User: What is the target, and where does the binder meet it?

Reply: It is a RelE/ParE family toxin of a type II toxin-antitoxin system, from Bacteria candidate phyla. The site spans strands near both ends of its chain and neighbouring helices. All structures and outcomes here are computed, and none rests on a binding measurement.

User: The target sequence is: MHFTFSESASRDVKKLPKNIQKRLRTKLRHCQSAAEPLSFGKRLSKHQVATHRFRVGAYRLLVKQTGQELRILRVRHRKDVYKT

The starting binder, a nanobody, is: EVQLVESGGGLVEAGGSLRLSCVASGLTSSLKVEAWFRQVPGQEREFVSHIYVNFGFPYYADSVKGRFTISRDNAKNAMYLQMNELKPDDTAVYYCAAAESFTGSLGDAKAYKFWGQGTQVTVSS

Predicted structure:
């Protein structure tokens, strides 16, 4: 499995502090190299588009799995997720 | 426009190393993803690796994972491919490519709008 980024997710990441971007890169490389990459996330049964949610510190990643692709849709701070 | 120029190809013995460079010039601020492809005469271009320009997140084809490392120097608008543990099967013309979009299959050559002229890598047994 491999991670890809939507345009929205790329914009979200670009706005993050450099240290958070580094943590995100490190976590994603670790998850991608693991035997079970999805075990690092939580399955979402009621979301209209996303299939999983991953966590990196205080940030949440909405992910849609399609086959071997893990497409990151959004990257949001935990506080901002509830503000919709 | 964007122009891509590869360098660093050559002849190397099996087990050796080479470092390829790709320098982008022109309207480079629009680039989102850069990649390496390779081609053996009579075959289609094969995906090797890509990297997101601003985020720096790499991805590798299974055939090169663990042996090749893609990187980027954003200050120089340069992308690199460090190739270690080279095998005769790695012999090909290596192309750098660039895309202005994150959409589509980034392992597919059709996702990339800009291409370099290619640099020959030959690995002798």

Numbering runs sequentially along each chain, with no antibody scheme. How does this pair look?

Reply: The nanobody has no reliable predicted position on the target. It is our working design, the one each step modifies, until a variant outranks it.

User: Would N54→D with F57→I, both in the binder's CDR2 loop, be a gain or a loss for binding?

Reply: A predicted loss. The replacements add a negative charge and remove an aromatic ring, but neither version docks convincingly, so contacts cannot explain the difference. The working design stays.

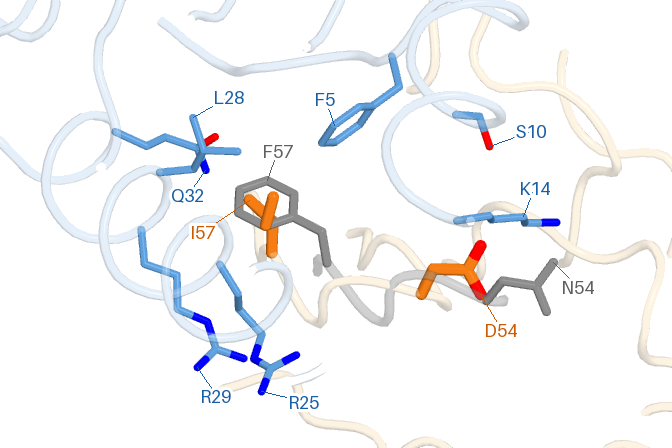
N54→D and F57→I near target F5, K14, R25 and L28, with old side chains gray, new ones orange and target residues blue. Here and below, any dashes link polar atoms that lie close in one sampled model; some don't hold up in repeat predictions, and the text doesn't count them.

User: Is F57→I with F102→Y, in CDR3, better, worse or the same as the working design?

Reply: Worse, as predicted, and again there is no dependable pose to interpret. Both steps so far share F57→I, which casts suspicion on it without isolating it. Neither replacement is kept.

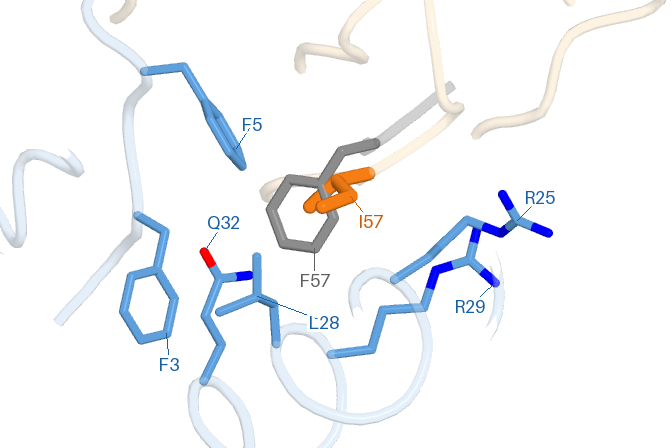
F57→I beside target F3, F5, R25 and L28.

User: Rate F55→I with P58→Q, in CDR2, for binding.

Reply: Beneficial in the prediction, and a credible pose emerges. Binder I55 rests against the target's F5, S10, V13 and K14, a partly greasy patch suited to a hydrophobic side chain, and its backbone hydrogen-bonds to target R25. Binder Q58 only grazes target R29, though removing proline may free the loop. The credit cannot be divided, and both enter the working design.

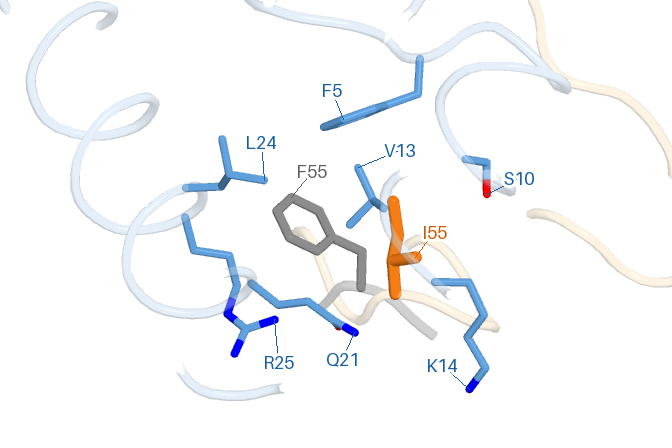
F55→I among target F5, S10, V13, K14 and R25.

User: Do F57→L and G104→T make a weaker or stronger partner?

Reply: Weaker, the prediction suggests, and the pose becomes uncertain. Binder F57 lies against the target's F5, L24, R25 and L28, while binder G104, in CDR3, has no lasting contact. Leucine may fill that hydrophobic surface less well than a flat ring, though this step alone cannot tell. The pair is dropped.

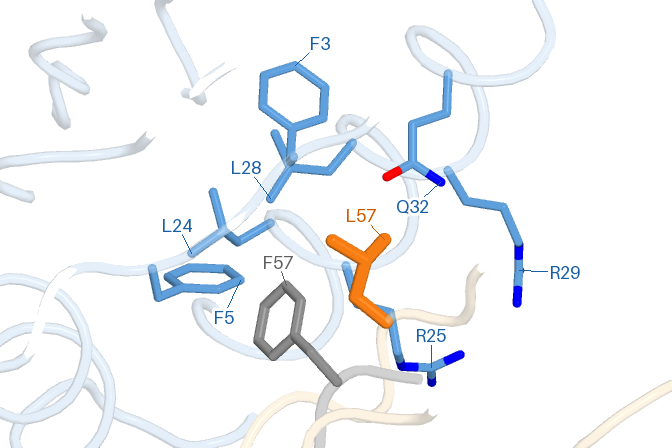
F57→L near target F5, L24, R25 and L28.

User: Is binding worse or better with Y52→F, G56→R, Y59→I and G104→S?

Reply: Far worse in the prediction, with no settled pose. In the working design's CDR2, Y52 touches target F5 and hydrogen-bonds to its backbone, G56 brushes target R25, and Y59 leans on target H2. The variant removes a hydroxyl, puts a positive charge near another and loses a ring. Any of these could matter, as could the serine, and none is kept.

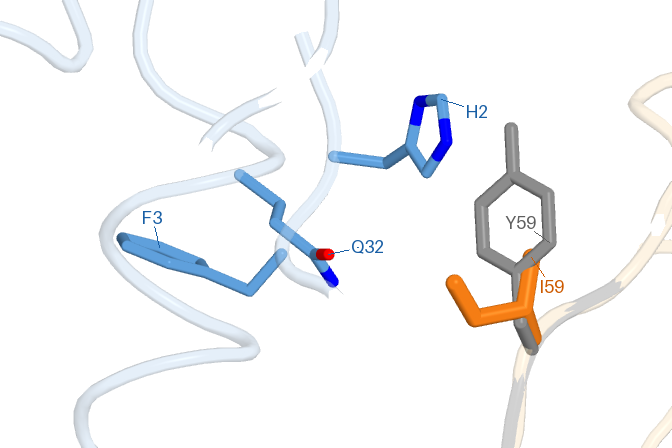
Y59→I near target H2, F3 and Q32, with the variant laid onto the earlier design's pose.

User: Would Y52→F, F102→Y and G104→I be a gain or a loss?

Reply: A large predicted loss, leaving the docking unresolved. Binder F102 normally covers the target's S6, E7 and S10, with a backbone hydrogen bond to target R71. Tyrosine retains that ring, so the recurring loss of the hydroxyl on binder Y52 is a suspect, as is the new bulk at 104. The working design stands.

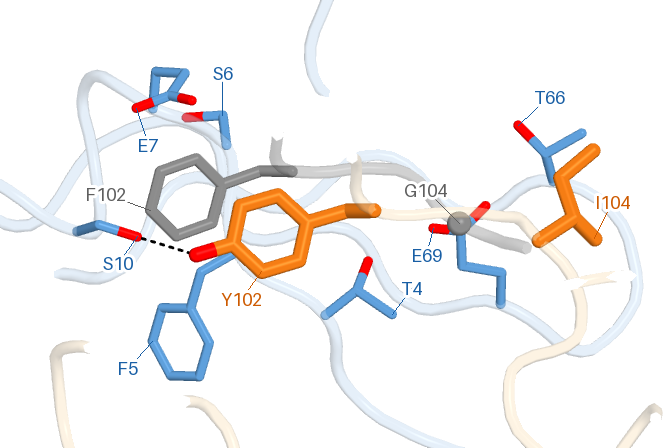
F102→Y and G104→I near target T4, S6, E7, S10 and E69.

User: Is G104→T alone better, worse or the same?

Reply: Better, by prediction, so it is carried forward. Where glycine has no steady partner, threonine nestles against the target's strand residues E69 and R71, and binder Y52 now also reaches target T4. A small polar side chain seems to suit this charged surface. The result also points to F57→L as the cause of the earlier paired loss.

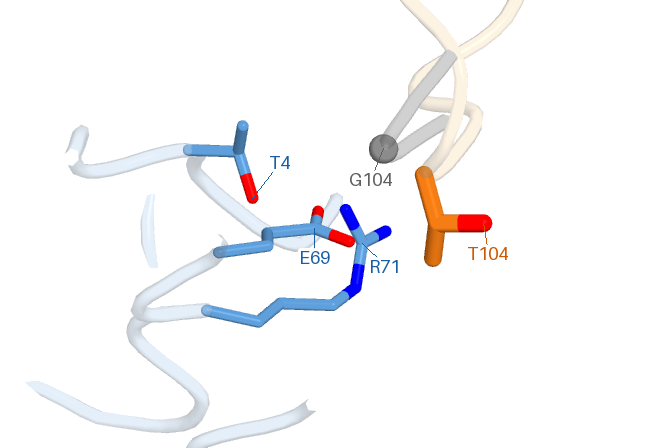
G104→T beside target T4, E69 and R71.

User: Rate I55→N.

Reply: Very harmful, according to the prediction, with no trustworthy pose left. Binder I55 covers the target's F5, S10, V13 and K14. Asparagine is similar in size but polar, and probably pays to shed water against F5 and V13 with little in return. Isoleucine stays.

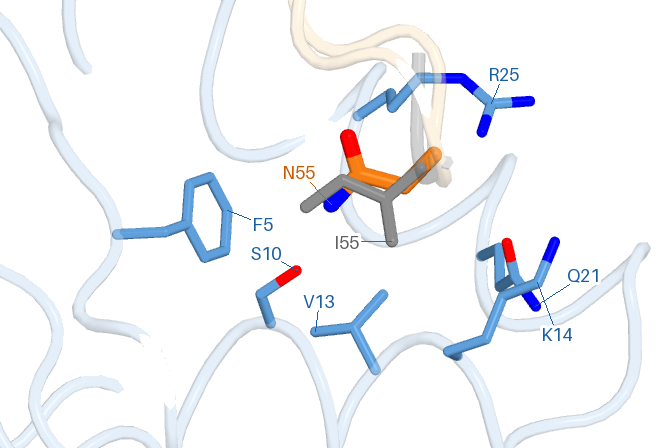
I55→N near target F5, S10, V13 and K14, with the variant superimposed on the earlier pose.

User: Is the Y52→S variant a weaker or stronger partner?

Reply: Much weaker, as modelled, and its placement is uncertain. Binder Y52 lies over the target's T4 and F5 and bonds to the F5 backbone. Serine has a hydroxyl too, but is probably too short to reach, and has no ring to pack with. Tyrosine stays.

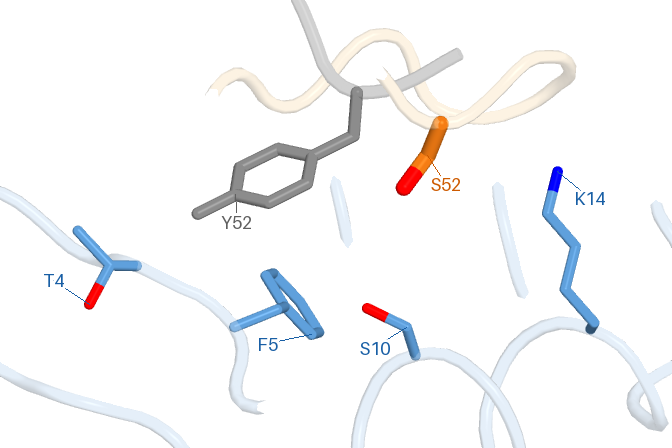
Y52→S beside target T4 and F5.

User: Is binding worse or better with Y52→R, F57→Y and Y59→W?

Reply: Predicted to be far worse, with no clear docking. The binder's existing rings line one stretch of the target: Y52 on T4 and F5, F57 on F5, R25 and L28, and Y59 on H2 and Q32. A new charge, an added hydroxyl or a larger ring could each upset that fit. All are discarded.

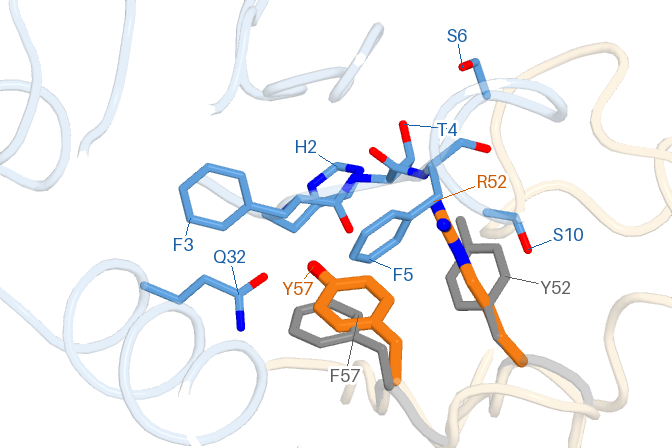
F57→Y and Y52→R near target F3, T4, F5 and Q32, with the variant laid onto the earlier pose.

User: Would Y59→S, T103→Y and T104→R be a gain or a loss?

Reply: A large computed loss, and the pose is no longer reliable. Serine gives up the ring that meets target H2 and Q32. Binder T103 bonds through its backbone to target R71, and T104 touches target E69 and R71, so bulky replacements may crowd that strand or repel R71. The causes cannot be separated, and nothing is kept.

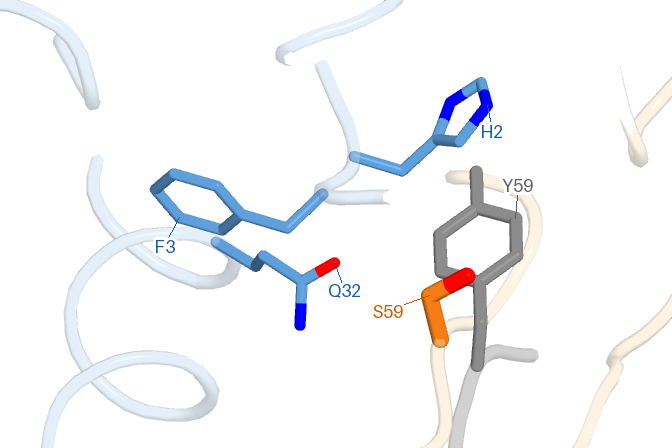
Y59→S near target H2, F3 and Q32.

User: Is the variant with N54→A, S101→K, F102→Y and G107→L better, worse or the same?

Reply: Predicted to be better, and it becomes the working design. Binder L107 reaches target H2, where glycine has no stable contact, and binder S105 gains a backbone hydrogen bond to target E69. Binder A54 preserves the backbone bond to target K14, Y102 keeps phenylalanine's contacts, and K101, like serine, finds no steady partner. The added contacts may explain the gain, but no replacement is isolated.

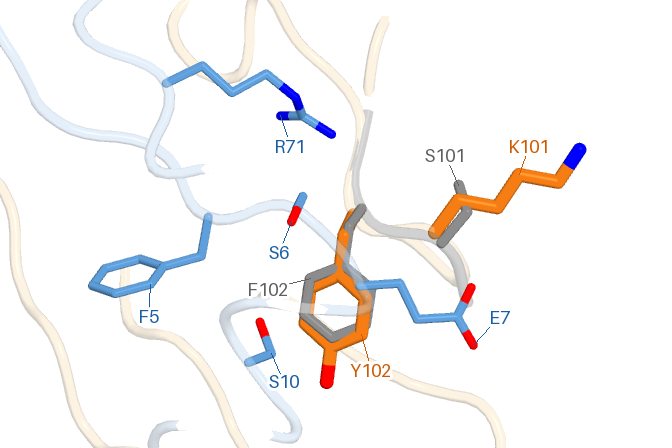
F102→Y and S101→K near target S6, E7, S10 and R71.

User: Rate Y102→R.

Reply: Strongly harmful in the prediction, with no convincing pose. Binder Y102 spreads over the target's S6, E7 and S10 and bonds through its backbone to R71. Arginine might seem a match for E7, but both phenylalanine and tyrosine dock here, which suggests the ring matters more. Tyrosine remains.

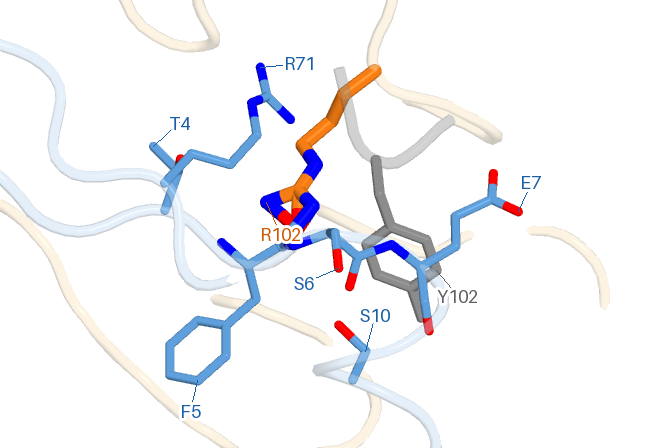
Y102→R beside target S6, E7, S10 and R71.

User: Does Y52→F alone make a weaker or stronger partner?

Reply: A much weaker one, the prediction indicates, without a dependable pose. Phenylalanine retains the ring that covers target T4 and F5 and lacks only the hydroxyl, so the hydrogen bond to the F5 backbone looks critical. Taken with the serine result, this suggests the binder needs both hydroxyl and ring. Y52 stays.

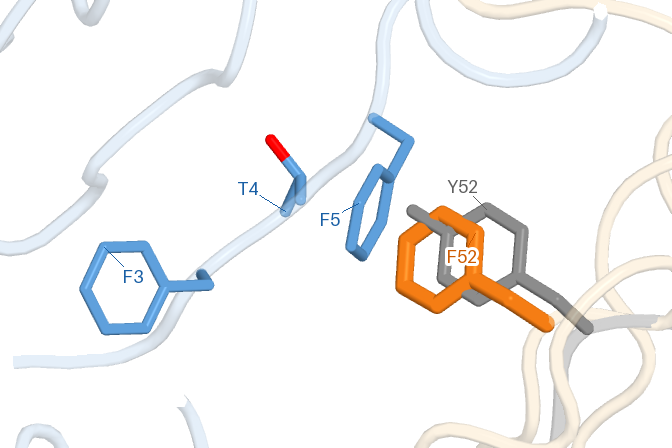
Y52→F beside target F3, T4 and F5.

User: Is binding worse or better with F57→W, Y59→M and L107→Q?

Reply: Far worse, as computed, and the docking turns doubtful. Tryptophan may be too large for binder F57's place among target F5, L24, R25 and L28. The other replacements alter binder Y59 and L107, which both touch target H2. Blame cannot be assigned, and the working design is unchanged.

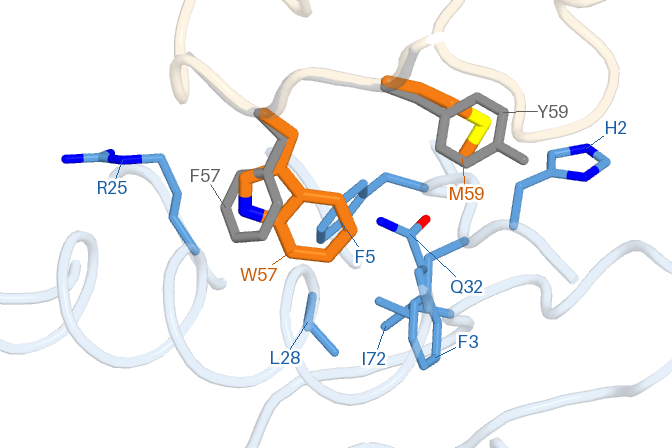
F57→W and Y59→M near target H2, F5, R25 and L28, with the variant superimposed on the earlier pose.

User: Would I55→Y with T104→D be a gain or a loss?

Reply: A large predicted loss, with no secure pose. Tyrosine brings bulk and a polar tip to binder I55's contact with target F5, V13 and K14. Aspartate puts a negative charge where binder T104 meets target E69 and R71, and E69 may repel it. Either could be responsible, and both are dropped.

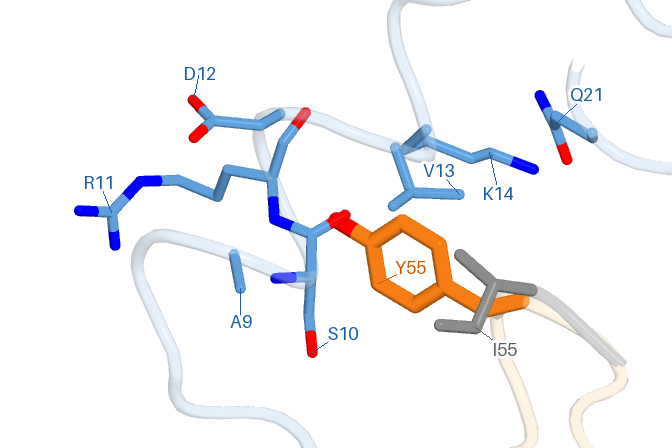
I55→Y near target S10, V13 and K14, with the variant laid onto the earlier pose.

User: Is I55→R with F57→A better, worse or the same?

Reply: Much worse by prediction, and no longer convincingly placed. Both original side chains press on target F5. Arginine brings positive charge near target K14 and R25, while alanine probably leaves a gap by target L24 and L28. Neither is adopted.

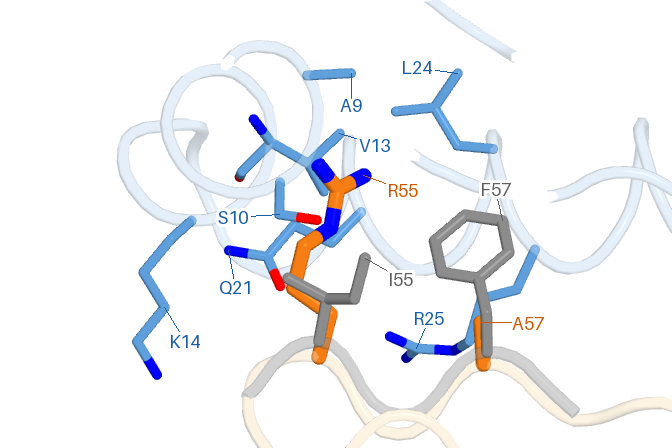
I55→R and F57→A near target V13, K14, L24 and R25, with the variant superimposed on the earlier pose.

User: Rate I55→F, Q58→D and S105→G.

Reply: Beneficial, the prediction says, and all are kept. Binder D58 forms a salt bridge with target R29, whereas Q58 only skims target Q32. Binder F55 sits on target F5, S10 and V13, retaining the backbone bond to R25, and G105 retains the one to target E69.

Elsewhere, binder A54 settles against target K14, F57 trades target L24 for F3, and Y52 loses target T4. Binder K32, in CDR1, comes near the like charge of target K14, a possible cost. The salt bridge is a plausible source of the gain, though not isolated. Since F55 restores the starting residue, the early improvement may owe more to replacing P58.

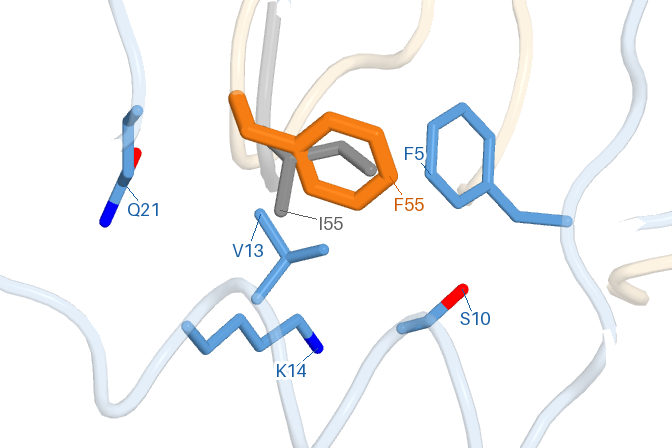
I55→F among target F5, S10, V13 and K14.

User: Which design is best overall?

Reply: The one from that step, predicted to bind far better than the start, with a confidently modelled interface. It carries N54→A, P58→D, S101→K, F102→Y, G104→T, S105→G and G107→L.

Its sequence is: EVQLVESGGGLVEAGGSLRLSCVASGLTSSLKVEAWFRQVPGQEREFVSHIYVAFGFDYYADSVKGRFTISRDNAKNAMYLQMNELKPDDTAVYYCAAAEKYTTGLLDAKAYKFWGQGTQVTVSS

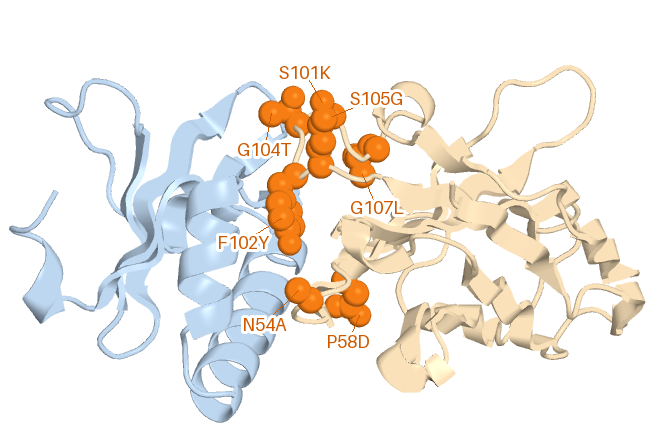
The final complex, with the target pale blue, the binder pale orange and side chains that differ from the start as orange spheres.

User: What does this target want from a binder?

Reply: The predictions favor a CDR2 that surrounds target F5: tyrosine at binder 52 to bond with its backbone, hydrophobic isoleucine or phenylalanine at 55, and phenylalanine at 57, reaching target R25 and L28. With less certainty, they favor aspartate at 58 opposite target R29 and tyrosine at 59 against target H2 and Q32.

In CDR3, they favor an aromatic ring at 102 over target S6, E7 and S10, threonine at 104 against E69 and R71, and backbone hydrogen bonds to those last two residues. Leucine at 107 may help by covering target H2.

The clearest things to avoid are losing the hydroxyl or ring at binder 52, asparagine at 55, leucine at 57 and arginine at 102. Other replacements at 57 and 59, and charges at 55 or 104, also fare poorly in the predictions, but appear only in combinations.